Target: a transcriptional repressor from the FCB group, MKNANIQRMTDQRRVILDEIRDTKSHPTADDLYRVVRKRLPKISLGTVYRNLDILTNAGLINKLDFGSGQSRYDANLSEHYHLRCVECNRVVDVMDMPPIHYDRTVLSQTAFEIIGHNLEFVGICPDCRQKLSDTSDTSE
Starting binder, a 90-residue minibinder: SMTLKERILELLAKADPENLEKYEKFSEDQLMDIVSEVVDVTEYYGKFDEEIVIEVLRQYFDDEEIVEGFARLAEANPDALVEIVAEDLQ

Computed backbone of the complex, before any changes:
Amino acid sequence: MKNANIQRMTDQRRVILDEIRDTKSHPTADDLYRVVRKRLPKISLGTVYRNLDILTNAGLINKLDFGSGQSRYDANLSEHYHLRCVECNRVVDVMDMPPIHYDRTVLSQTAFEIIGHNLEFVGICPDCRQKLSDTSDTSE
Amino acid sequence: SMTLKERILELLAKADPENLEKYEKFSEDQLMDIVSEVVDVTEYYGKFDEEIVIEVLRQYFDDEEIVEGFARLAEANPDALVEIVAEDLQ
Repeated sequence: MKNANIQRMTDQRRVILDEIRDTKSHPTADDLYRVVRKRLPKISLGTVYRNLDILTNAGLINKLDFGSGQSRYDANLSEHYHLRCVECNRVVDVMDMPPIHYDRTVLSQTAFEIIGHNLEFVGICPDCRQKLSDTSDTSE
Repeated sequence: SMTLKERILELLAKADPENLEKYEKFSEDQLMDIVSEVVDVTEYYGKFDEEIVIEVLRQYFDDEEIVEGFARLAEANPDALVEIVAEDLQ
């Protein structure tokens, strides 16, 4: 049965969802606020955060927590992983990920029912690599 | 039986009778958007918060009498509005 909140989409929430769906950039709430204000000039940042939480809880978007401080939001609900640049915090999708192998013996020793995992790849994006090569830094 | 618009208007007639002609001009979809927003806000914070509800309503309306009227509706009728939202979703 579908969630009741999914079926009633207020005008403000629809505009926010549309903007997330229209970008591949994995925006923060502040990024969305700036874009959404162009269509809804009187919207507050608090309303944007509330609607992002509602959309996340309804399963219409994913909230991505990286080590960069602000959460990002992703309308792509299919399973995929992310790669973050440690220099500029740019985030891109990792498509067609091969299976990840890990030692299941450690997990079997817990009393936990395992329901999933999170995986983030970290690296240095091409633009940042170019800047580092201009300083003769070691690539690793 | 009564439509969702008629039910909302009946509650507004008690909460803000002086502006009833203004409320009658809204479509059922417009009224349901506002009612749903107020219910969502109240559920998100776990209680009615007048300042937050008024802030949200001001994002939709410039007319302060309408803002105050919807806020009174929401404060006085929490269970009725939840029921109306639930029926809209069936």

Every structure and every binding effect described here is computed; none has been measured.

## Step 1: p.Tyr60Lys

What happens when the aromatic ring at binder position 60, on helix 4, gives way to a flexible, positively charged chain?

Prediction: p.Tyr60Lys is computed to be strongly unfavorable, so the starting design remains the best design so far. Tyr60 lies against Gln12 of the target. With Lys60, the model no longer settles on a reliable placement of the two proteins. A likely reason is the loss of the broad aromatic surface that covered Gln12.

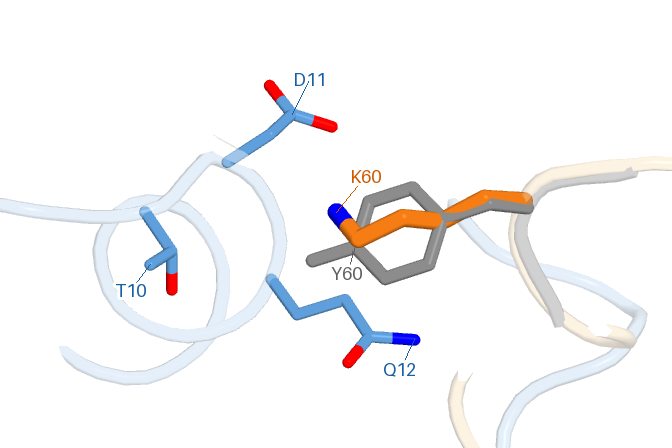
Binder mutation p.Tyr60Lys near target residues Thr10, Asp11 and Gln12, with the old side chain in gray, the new one in orange and the target in blue, laid onto the earlier design's pose. Each close-up shows one of several predicted models, with close polar atoms joined by dashes; some don't hold up in repeat predictions, and the text doesn't count them.

## Step 2: p.Glu37Ile

Can a greasy, uncharged side chain stand in for the acid at position 37, on binder helix 3?

Prediction: it is computed to be strongly unfavorable, and Glu37 stays. In the best design so far, Glu37 hydrogen-bonds to target Thr10 and forms a salt bridge with target Arg50. Isoleucine can make neither interaction through its side chain, and the modelled complex loses its dependable arrangement. The missing negative charge beside Arg50 probably matters.

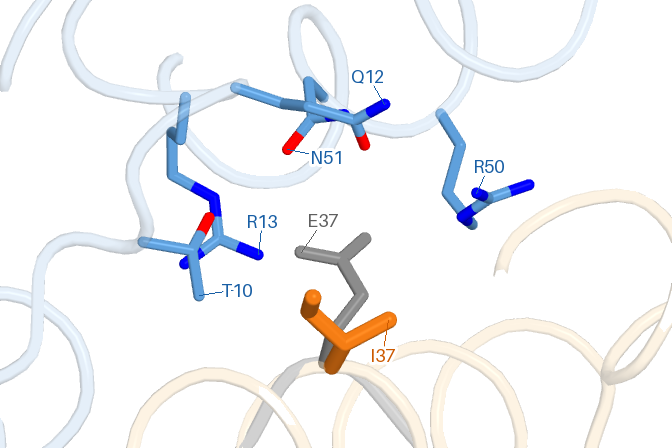
Binder mutation p.Glu37Ile near target residues Thr10, Arg13 and Arg50, laid onto the earlier design's pose.

## Step 3: p.Asp33Leu

Asp33 is also on helix 3. How does the binder fare if this acid becomes a leucine?

Prediction: the change is computed to be strongly unfavorable and is not carried forward. Asp33 pairs with target Arg8 in a salt bridge. Leucine has no charge to offer Arg8, which plausibly contributes to the result: the model finds no trustworthy pose for this variant.

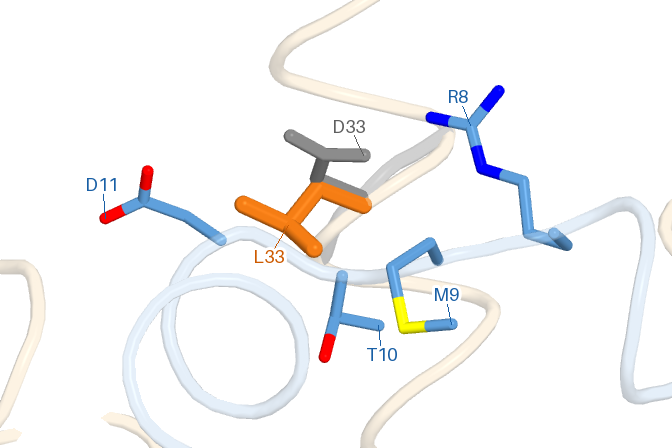
Binder mutation p.Asp33Leu near target residues Arg8, Thr10 and Asp11, laid onto the earlier design's pose.

## Step 4: p.Tyr45Leu

What does p.Tyr45Leu do, keeping a hydrophobic side chain on helix 3 but removing its ring and hydroxyl?

Prediction: computed to be strongly unfavorable, this mutation leaves the best design so far untouched. Tyr45 makes only slight contact with target Arg50, yet the Leu45 variant has no reliable modelled pose. So small a contact does not explain so large an effect.

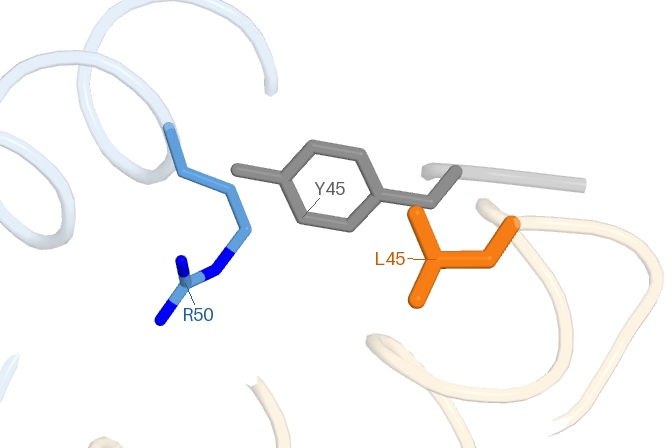
Binder mutation p.Tyr45Leu near target residue Arg50, laid onto the earlier design's pose.

## Step 5: p.Met32Arg

Does a positive charge suit position 32, on helix 3, better than methionine?

Prediction: p.Met32Arg is computed to be roughly neutral, and Met32 is kept. Met32 only grazes target Arg8, and Arg32 holds no lasting contact with the target at all, perhaps because two positive charges repel.

Other contacts shift as well. Binder Asp40 and Glu43 gain salt bridges with Arg8, and Tyr44 comes to rest against target Ile54. In exchange, Asp33 loses its salt bridge with Arg8, and the backbone hydrogen bonds from Asp29 to Arg8 and from Arg58 to target Lys42 disappear.

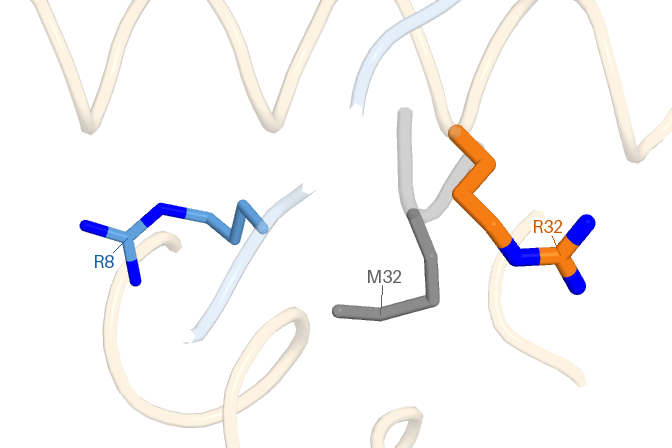
Binder mutation p.Met32Arg near target residue Arg8.

## Step 6: p.Tyr45Phe

This mutation keeps the ring at position 45 and removes only the hydroxyl. Is the ring enough?

Prediction: no; the mutation is computed to be strongly unfavorable, and Tyr45 remains. Once more the model gives no dependable pose. Leucine and phenylalanine both lack the tyrosine hydroxyl, so that polar group may be important, but the light contact with target Arg50 does not show how.

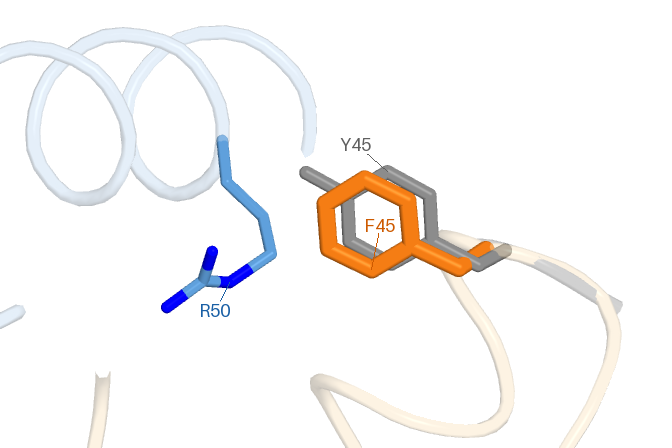
Binder mutation p.Tyr45Phe near target residue Arg50, laid onto the earlier design's pose.

## Step 7: p.Glu65Asp

What if the acid at position 65, on helix 5, keeps its charge but becomes shorter?

Prediction: little changes. The mutation is computed to be about neutral and is not adopted. Neither Glu65 nor Asp65 holds a steady contact with the target, which fits the small effect. Elsewhere, Met32 now lies against target Arg8, while the backbone hydrogen bond from Arg58 to target Lys42 is lost.

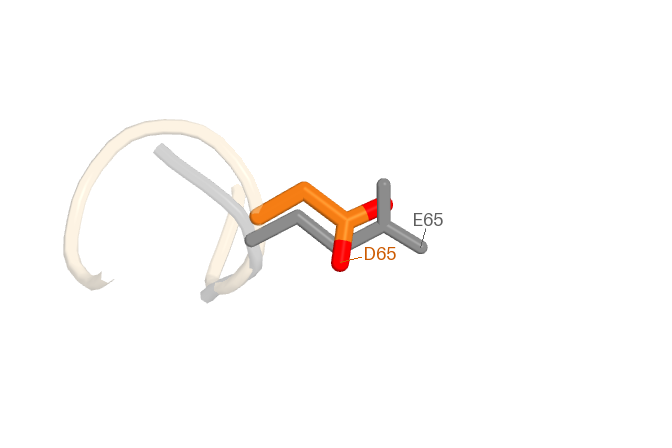
Binder mutation p.Glu65Asp, with no target residue close enough to be drawn.

## Step 8: p.Tyr44Lys

How does lysine perform in place of the tyrosine at position 44, on helix 3?

Prediction: p.Tyr44Lys is computed to be strongly unfavorable, and the best design so far keeps Tyr44. That tyrosine rests against target Arg50 and Asp53 and hydrogen-bonds to Asp53. Lysine could in principle attract Asp53, but it brings a positive charge close to Arg50 and gives up the aromatic surface. Either may help explain why no reliable pose emerges.

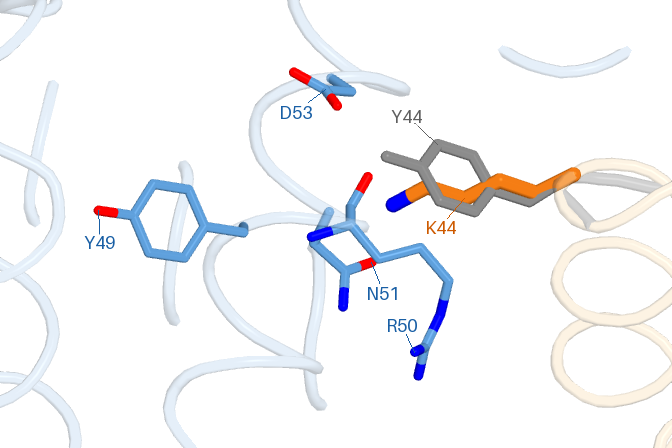
Binder mutation p.Tyr44Lys near target residues Arg50 and Asp53, laid onto the earlier design's pose.

## Step 9: p.Gln59Glu

On helix 4, glutamate is nearly the same size as glutamine but carries a negative charge. Does that matter at position 59?

Prediction: p.Gln59Glu is computed to be favorable. It is carried forward, making the Glu59 binder the best design so far. Gln59 already hydrogen-bonds to target Gln12, Ser44 and Thr47 and lies against Lys42, Ile43 and Thr47. Glu59 preserves all of this and adds a hydrogen bond to the backbone of Ser44.

Binder Met32 also settles against Arg8, while Asp33 touches Thr10 and hydrogen-bonds to the backbone of target Asp11. The added negative charge probably suits a surface that includes Lys42.

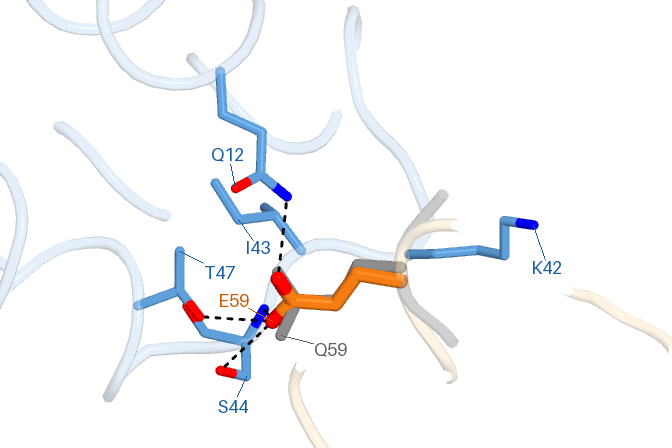
Binder mutation p.Gln59Glu near target residues Gln12, Lys42, Ser44 and Thr47.

## Step 10: p.Glu37Ile with Glu59 present

Does isoleucine at position 37 behave differently in the new background?

Prediction: it is again computed to be strongly unfavorable, although this time the model does produce a usable pose. Glu37 now hydrogen-bonds to target Thr10, lies against it and forms a salt bridge with target Arg13. Ile37 retains only the contact with Thr10. Asp33 also loses its contacts with Thr10 and the Asp11 backbone. Losing the acid's charge and polarity is the likely problem, and Glu37 stays.

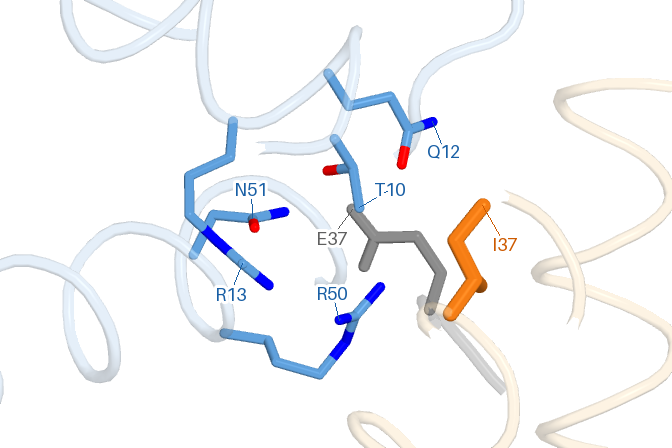
Binder mutation p.Glu37Ile near target residues Thr10, Arg13 and Arg50.

## Step 11: p.Asp88Asn

Asp88 sits on helix 6. Can a neutral side chain of nearly the same size replace it?

Prediction: p.Asp88Asn is computed to be unfavorable and is set aside. Asp88 forms a salt bridge with target Arg8, whereas Asn88 makes a hydrogen bond to the same residue. A neutral partner probably holds a positively charged arginine less strongly. Two further contacts vanish: Asp33 with the Asp11 backbone, and Asp40 with target Gln7.

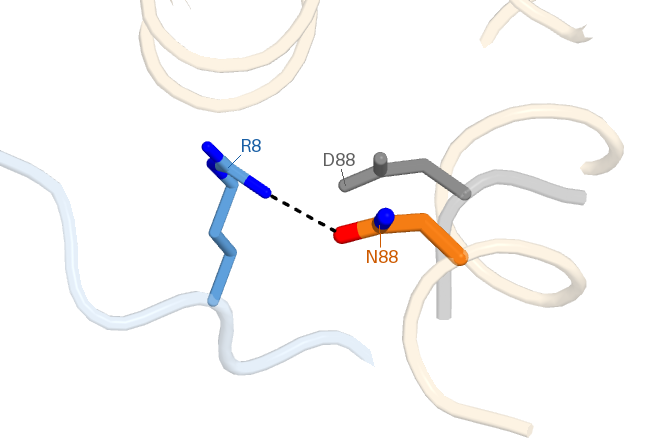
Binder mutation p.Asp88Asn near target residue Arg8.

## Step 12: p.Val56Asp

What follows from putting a charge at position 56, on helix 4, where the binder has valine?

Prediction: the mutation is computed to be strongly unfavorable, so Val56 is retained. Val56 only lightly touches target Thr47 and Arg50, and the Asp56 variant has no dependable pose. Replacing a hydrophobic side chain with a charged one may be the cause, though such slight contacts cannot settle the matter.

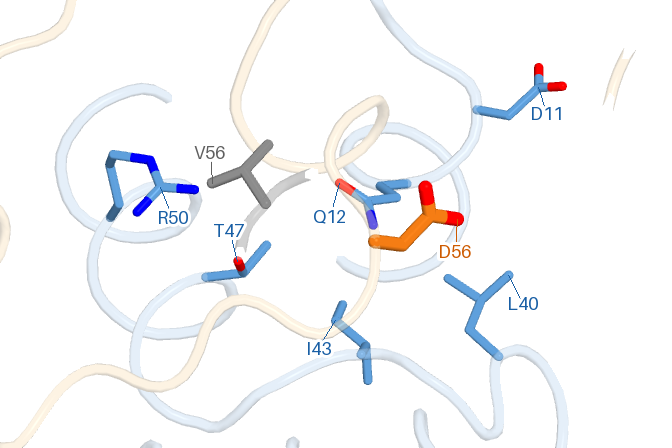
Binder mutation p.Val56Asp near target residues Gln12, Thr47 and Arg50, laid onto the earlier design's pose.

## Step 13: p.Asp33Trp

Could a large aromatic side chain find a use at position 33?

Prediction: p.Asp33Trp is computed to be strongly unfavorable, and Asp33 stays in the best design so far. The aspartate forms a salt bridge with target Arg8, touches Thr10 and hydrogen-bonds to the backbone of Asp11, despite the like charge of the Asp11 side chain nearby. Trp33 merely lies against Asp11.

Tyr44 gains contact with target Ile54, but the backbone hydrogen bond from Asp29 to Arg8 is lost. Removing the negative charge opposite Arg8 probably costs more than the ring returns.

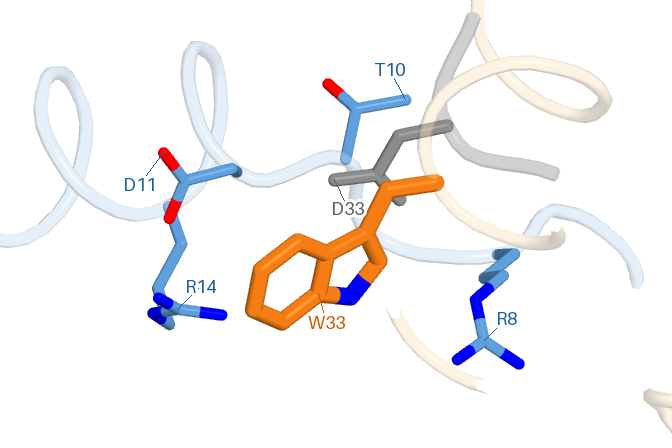
Binder mutation p.Asp33Trp near target residues Arg8, Thr10 and Asp11.

## Step 14: p.Val56Leu

If position 56 stays hydrophobic but grows slightly, what changes?

Prediction: almost nothing; the mutation is computed to be neutral and is not taken up. Like Val56, Leu56 makes faint contact with target Thr47 and Arg50, and it also brushes Gln12. The similar chemistry of the two side chains fits the similar result.

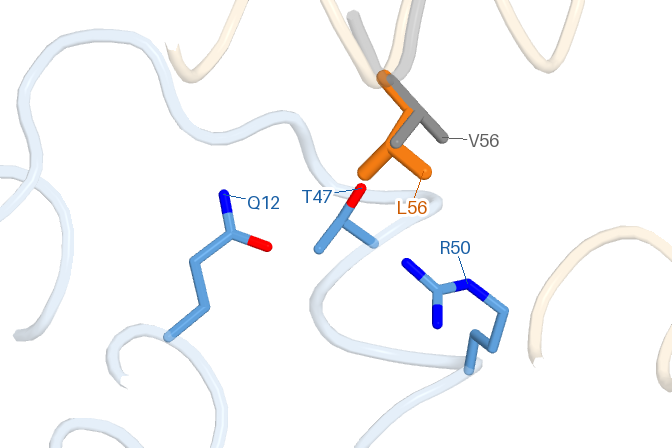
Binder mutation p.Val56Leu near target residues Gln12, Thr47 and Arg50.

## Step 15: p.Asp33Tyr

Tyrosine combines an aromatic ring with a polar hydroxyl. Does it suit position 33?

Prediction: p.Asp33Tyr is computed to be strongly unfavorable and is not kept. Tyr33 lies against target Asp11 and hydrogen-bonds to target Arg14, but the salt bridge with Arg8 and the contacts with Thr10 and the Asp11 backbone are gone. So are the hydrogen bonds from the Asp29 backbone to Arg8 and from Asp40 to Gln7. The new hydrogen bond apparently does not make up for the lost charge.

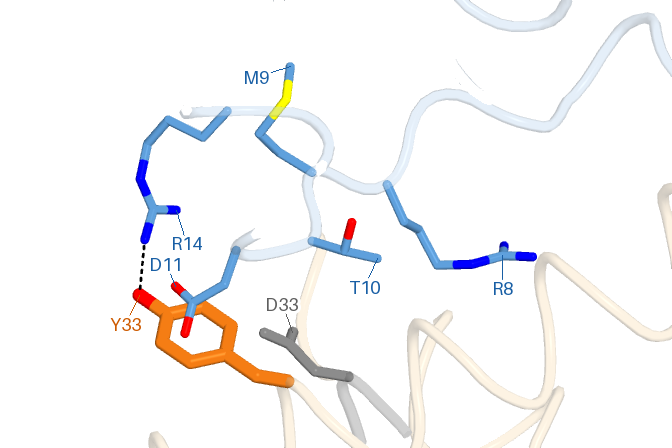
Binder mutation p.Asp33Tyr near target residues Arg8, Asp11 and Arg14.

## Step 16: p.Arg58Lys

What does exchanging one positively charged side chain for another do at position 58, on helix 4?

Prediction: the mutation is computed to be unfavorable, leaving Arg58 in place. Arginine and lysine both make the same slight contact with target Lys42, so the contacts do not explain the difference.

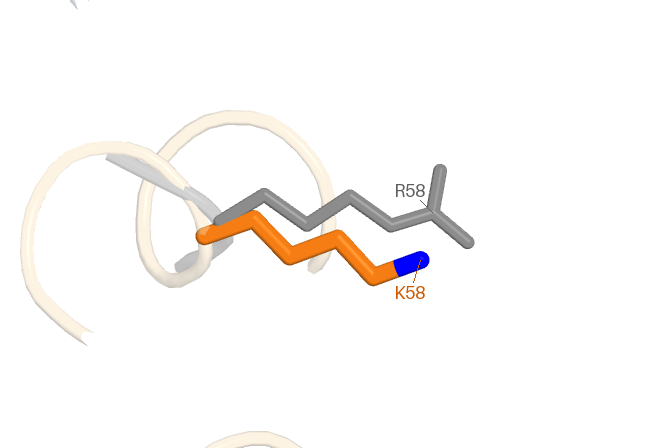
Binder mutation p.Arg58Lys, with no target residue close enough to be drawn.

## Step 17: p.Val41Trp

Val41, on helix 3, faces target Arg50. Is a much larger side chain useful there?

Prediction: p.Val41Trp is computed to be strongly unfavorable and is not carried forward. Both valine and tryptophan lie against Arg50. With Trp41, however, two binder hydrogen bonds disappear: Asp40 to target Gln7 and Tyr60 to target Gln12. The bulk of tryptophan may disturb its surroundings.

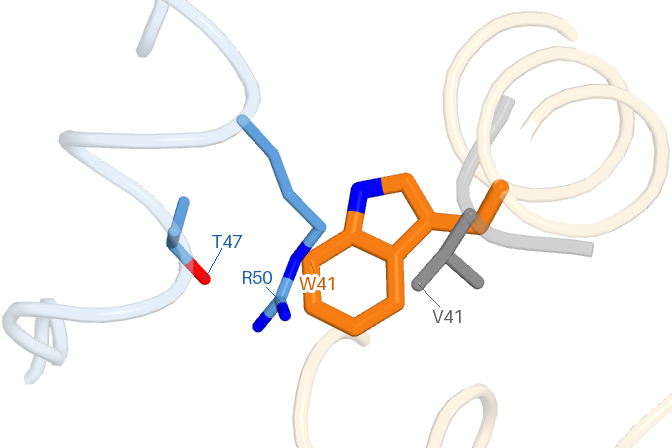
Binder mutation p.Val41Trp near target residues Thr47 and Arg50.

## Step 18: p.Asp29Glu

Does a longer acid work as well at position 29, on helix 3?

Prediction: p.Asp29Glu is computed to be unfavorable, and Asp29 remains. The aspartate forms a salt bridge with target Arg8, which also receives a hydrogen bond from the backbone at position 29. Glu29 keeps the backbone bond but loses the salt bridge. Asp33 also loses its contacts with Thr10 and the Asp11 backbone. Since the charge is unchanged, side-chain length is the likely difference.

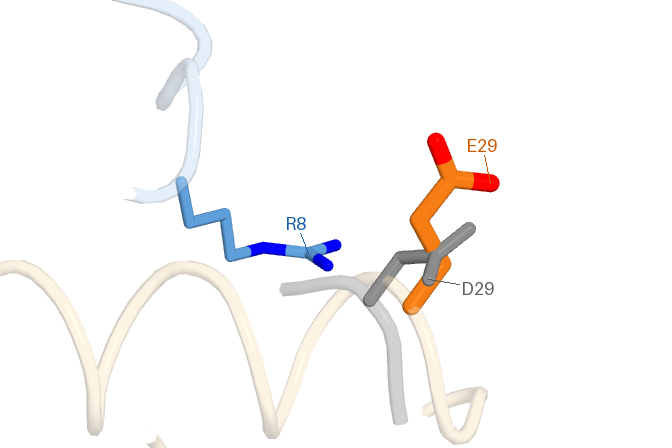
Binder mutation p.Asp29Glu near target residue Arg8.

## Step 19: p.Val41Ala

What if the side chain at position 41 shrinks instead?

Prediction: p.Val41Ala is computed to be favorable and joins Glu59 in the best design so far. Ala41 still lies against target Arg50, and no other contact changes. The contacts therefore do not account for the gain, though a small side chain may simply fit better here.

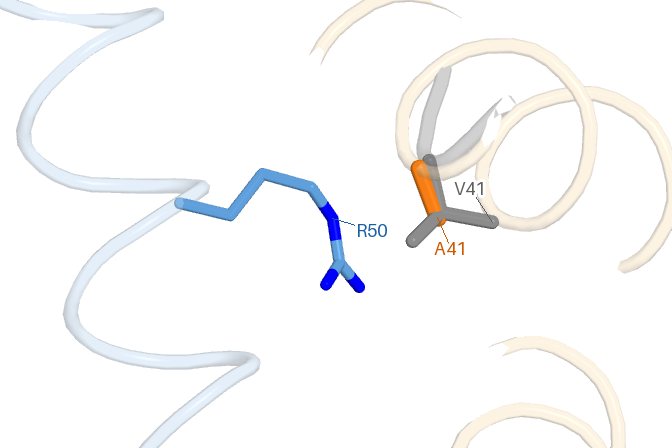
Binder mutation p.Val41Ala near target residue Arg50.

## The final design

The overall best design combines p.Gln59Glu and p.Val41Ala. Together they are computed to be strongly favorable relative to the start, with a confidently modelled interface.

Final binder: SMTLKERILELLAKADPENLEKYEKFSEDQLMDIVSEVVDATEYYGKFDEEIVIEVLREYFDDEEIVEGFARLAEANPDALVEIVAEDLQ

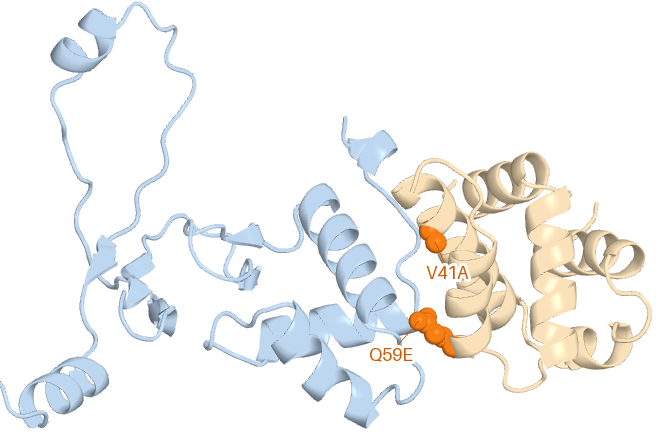
The whole final complex, with the target in pale blue, the binder in pale orange and the side chains that differ from the start as orange spheres.

## What this target wants from a binder

The predictions favor negative charge opposite the target's basic residues. Asp29, Asp33 and Asp88 of the binder all meet Arg8, while Glu37 reaches Thr10, Arg13 and Arg50. At position 33, leucine, tryptophan and tyrosine all fail to replace the acid, as does isoleucine at position 37 in both backgrounds. Charge alone is not always enough: aspartate is preferred to glutamate at position 29. Asp40 and Asp62 also form salt bridges, with Arg13 and Lys42, but neither was varied.

On helix 4, glutamate is preferred to glutamine at position 59, where it reaches Gln12, Ser44 and Thr47. Tyrosine is favored over lysine at positions 44 and 60, the only replacement tried at either. Tyr45 also appears important, since neither leucine nor phenylalanine replaces it, but its contacts do not reveal why.

Size matters at position 41, where alanine is preferred to valine and tryptophan is poorly tolerated. Position 56 accepts valine or leucine but not aspartate, and position 58 favors arginine over lysine for no visible reason. The single changes tried at positions 32 and 65 make little difference.

In short, the predictions favor keeping the acids that face Arg8, Arg13 and Arg50, keeping the tyrosines, and keeping position 41 small. They advise against placing hydrophobic or aromatic side chains where those acids sit.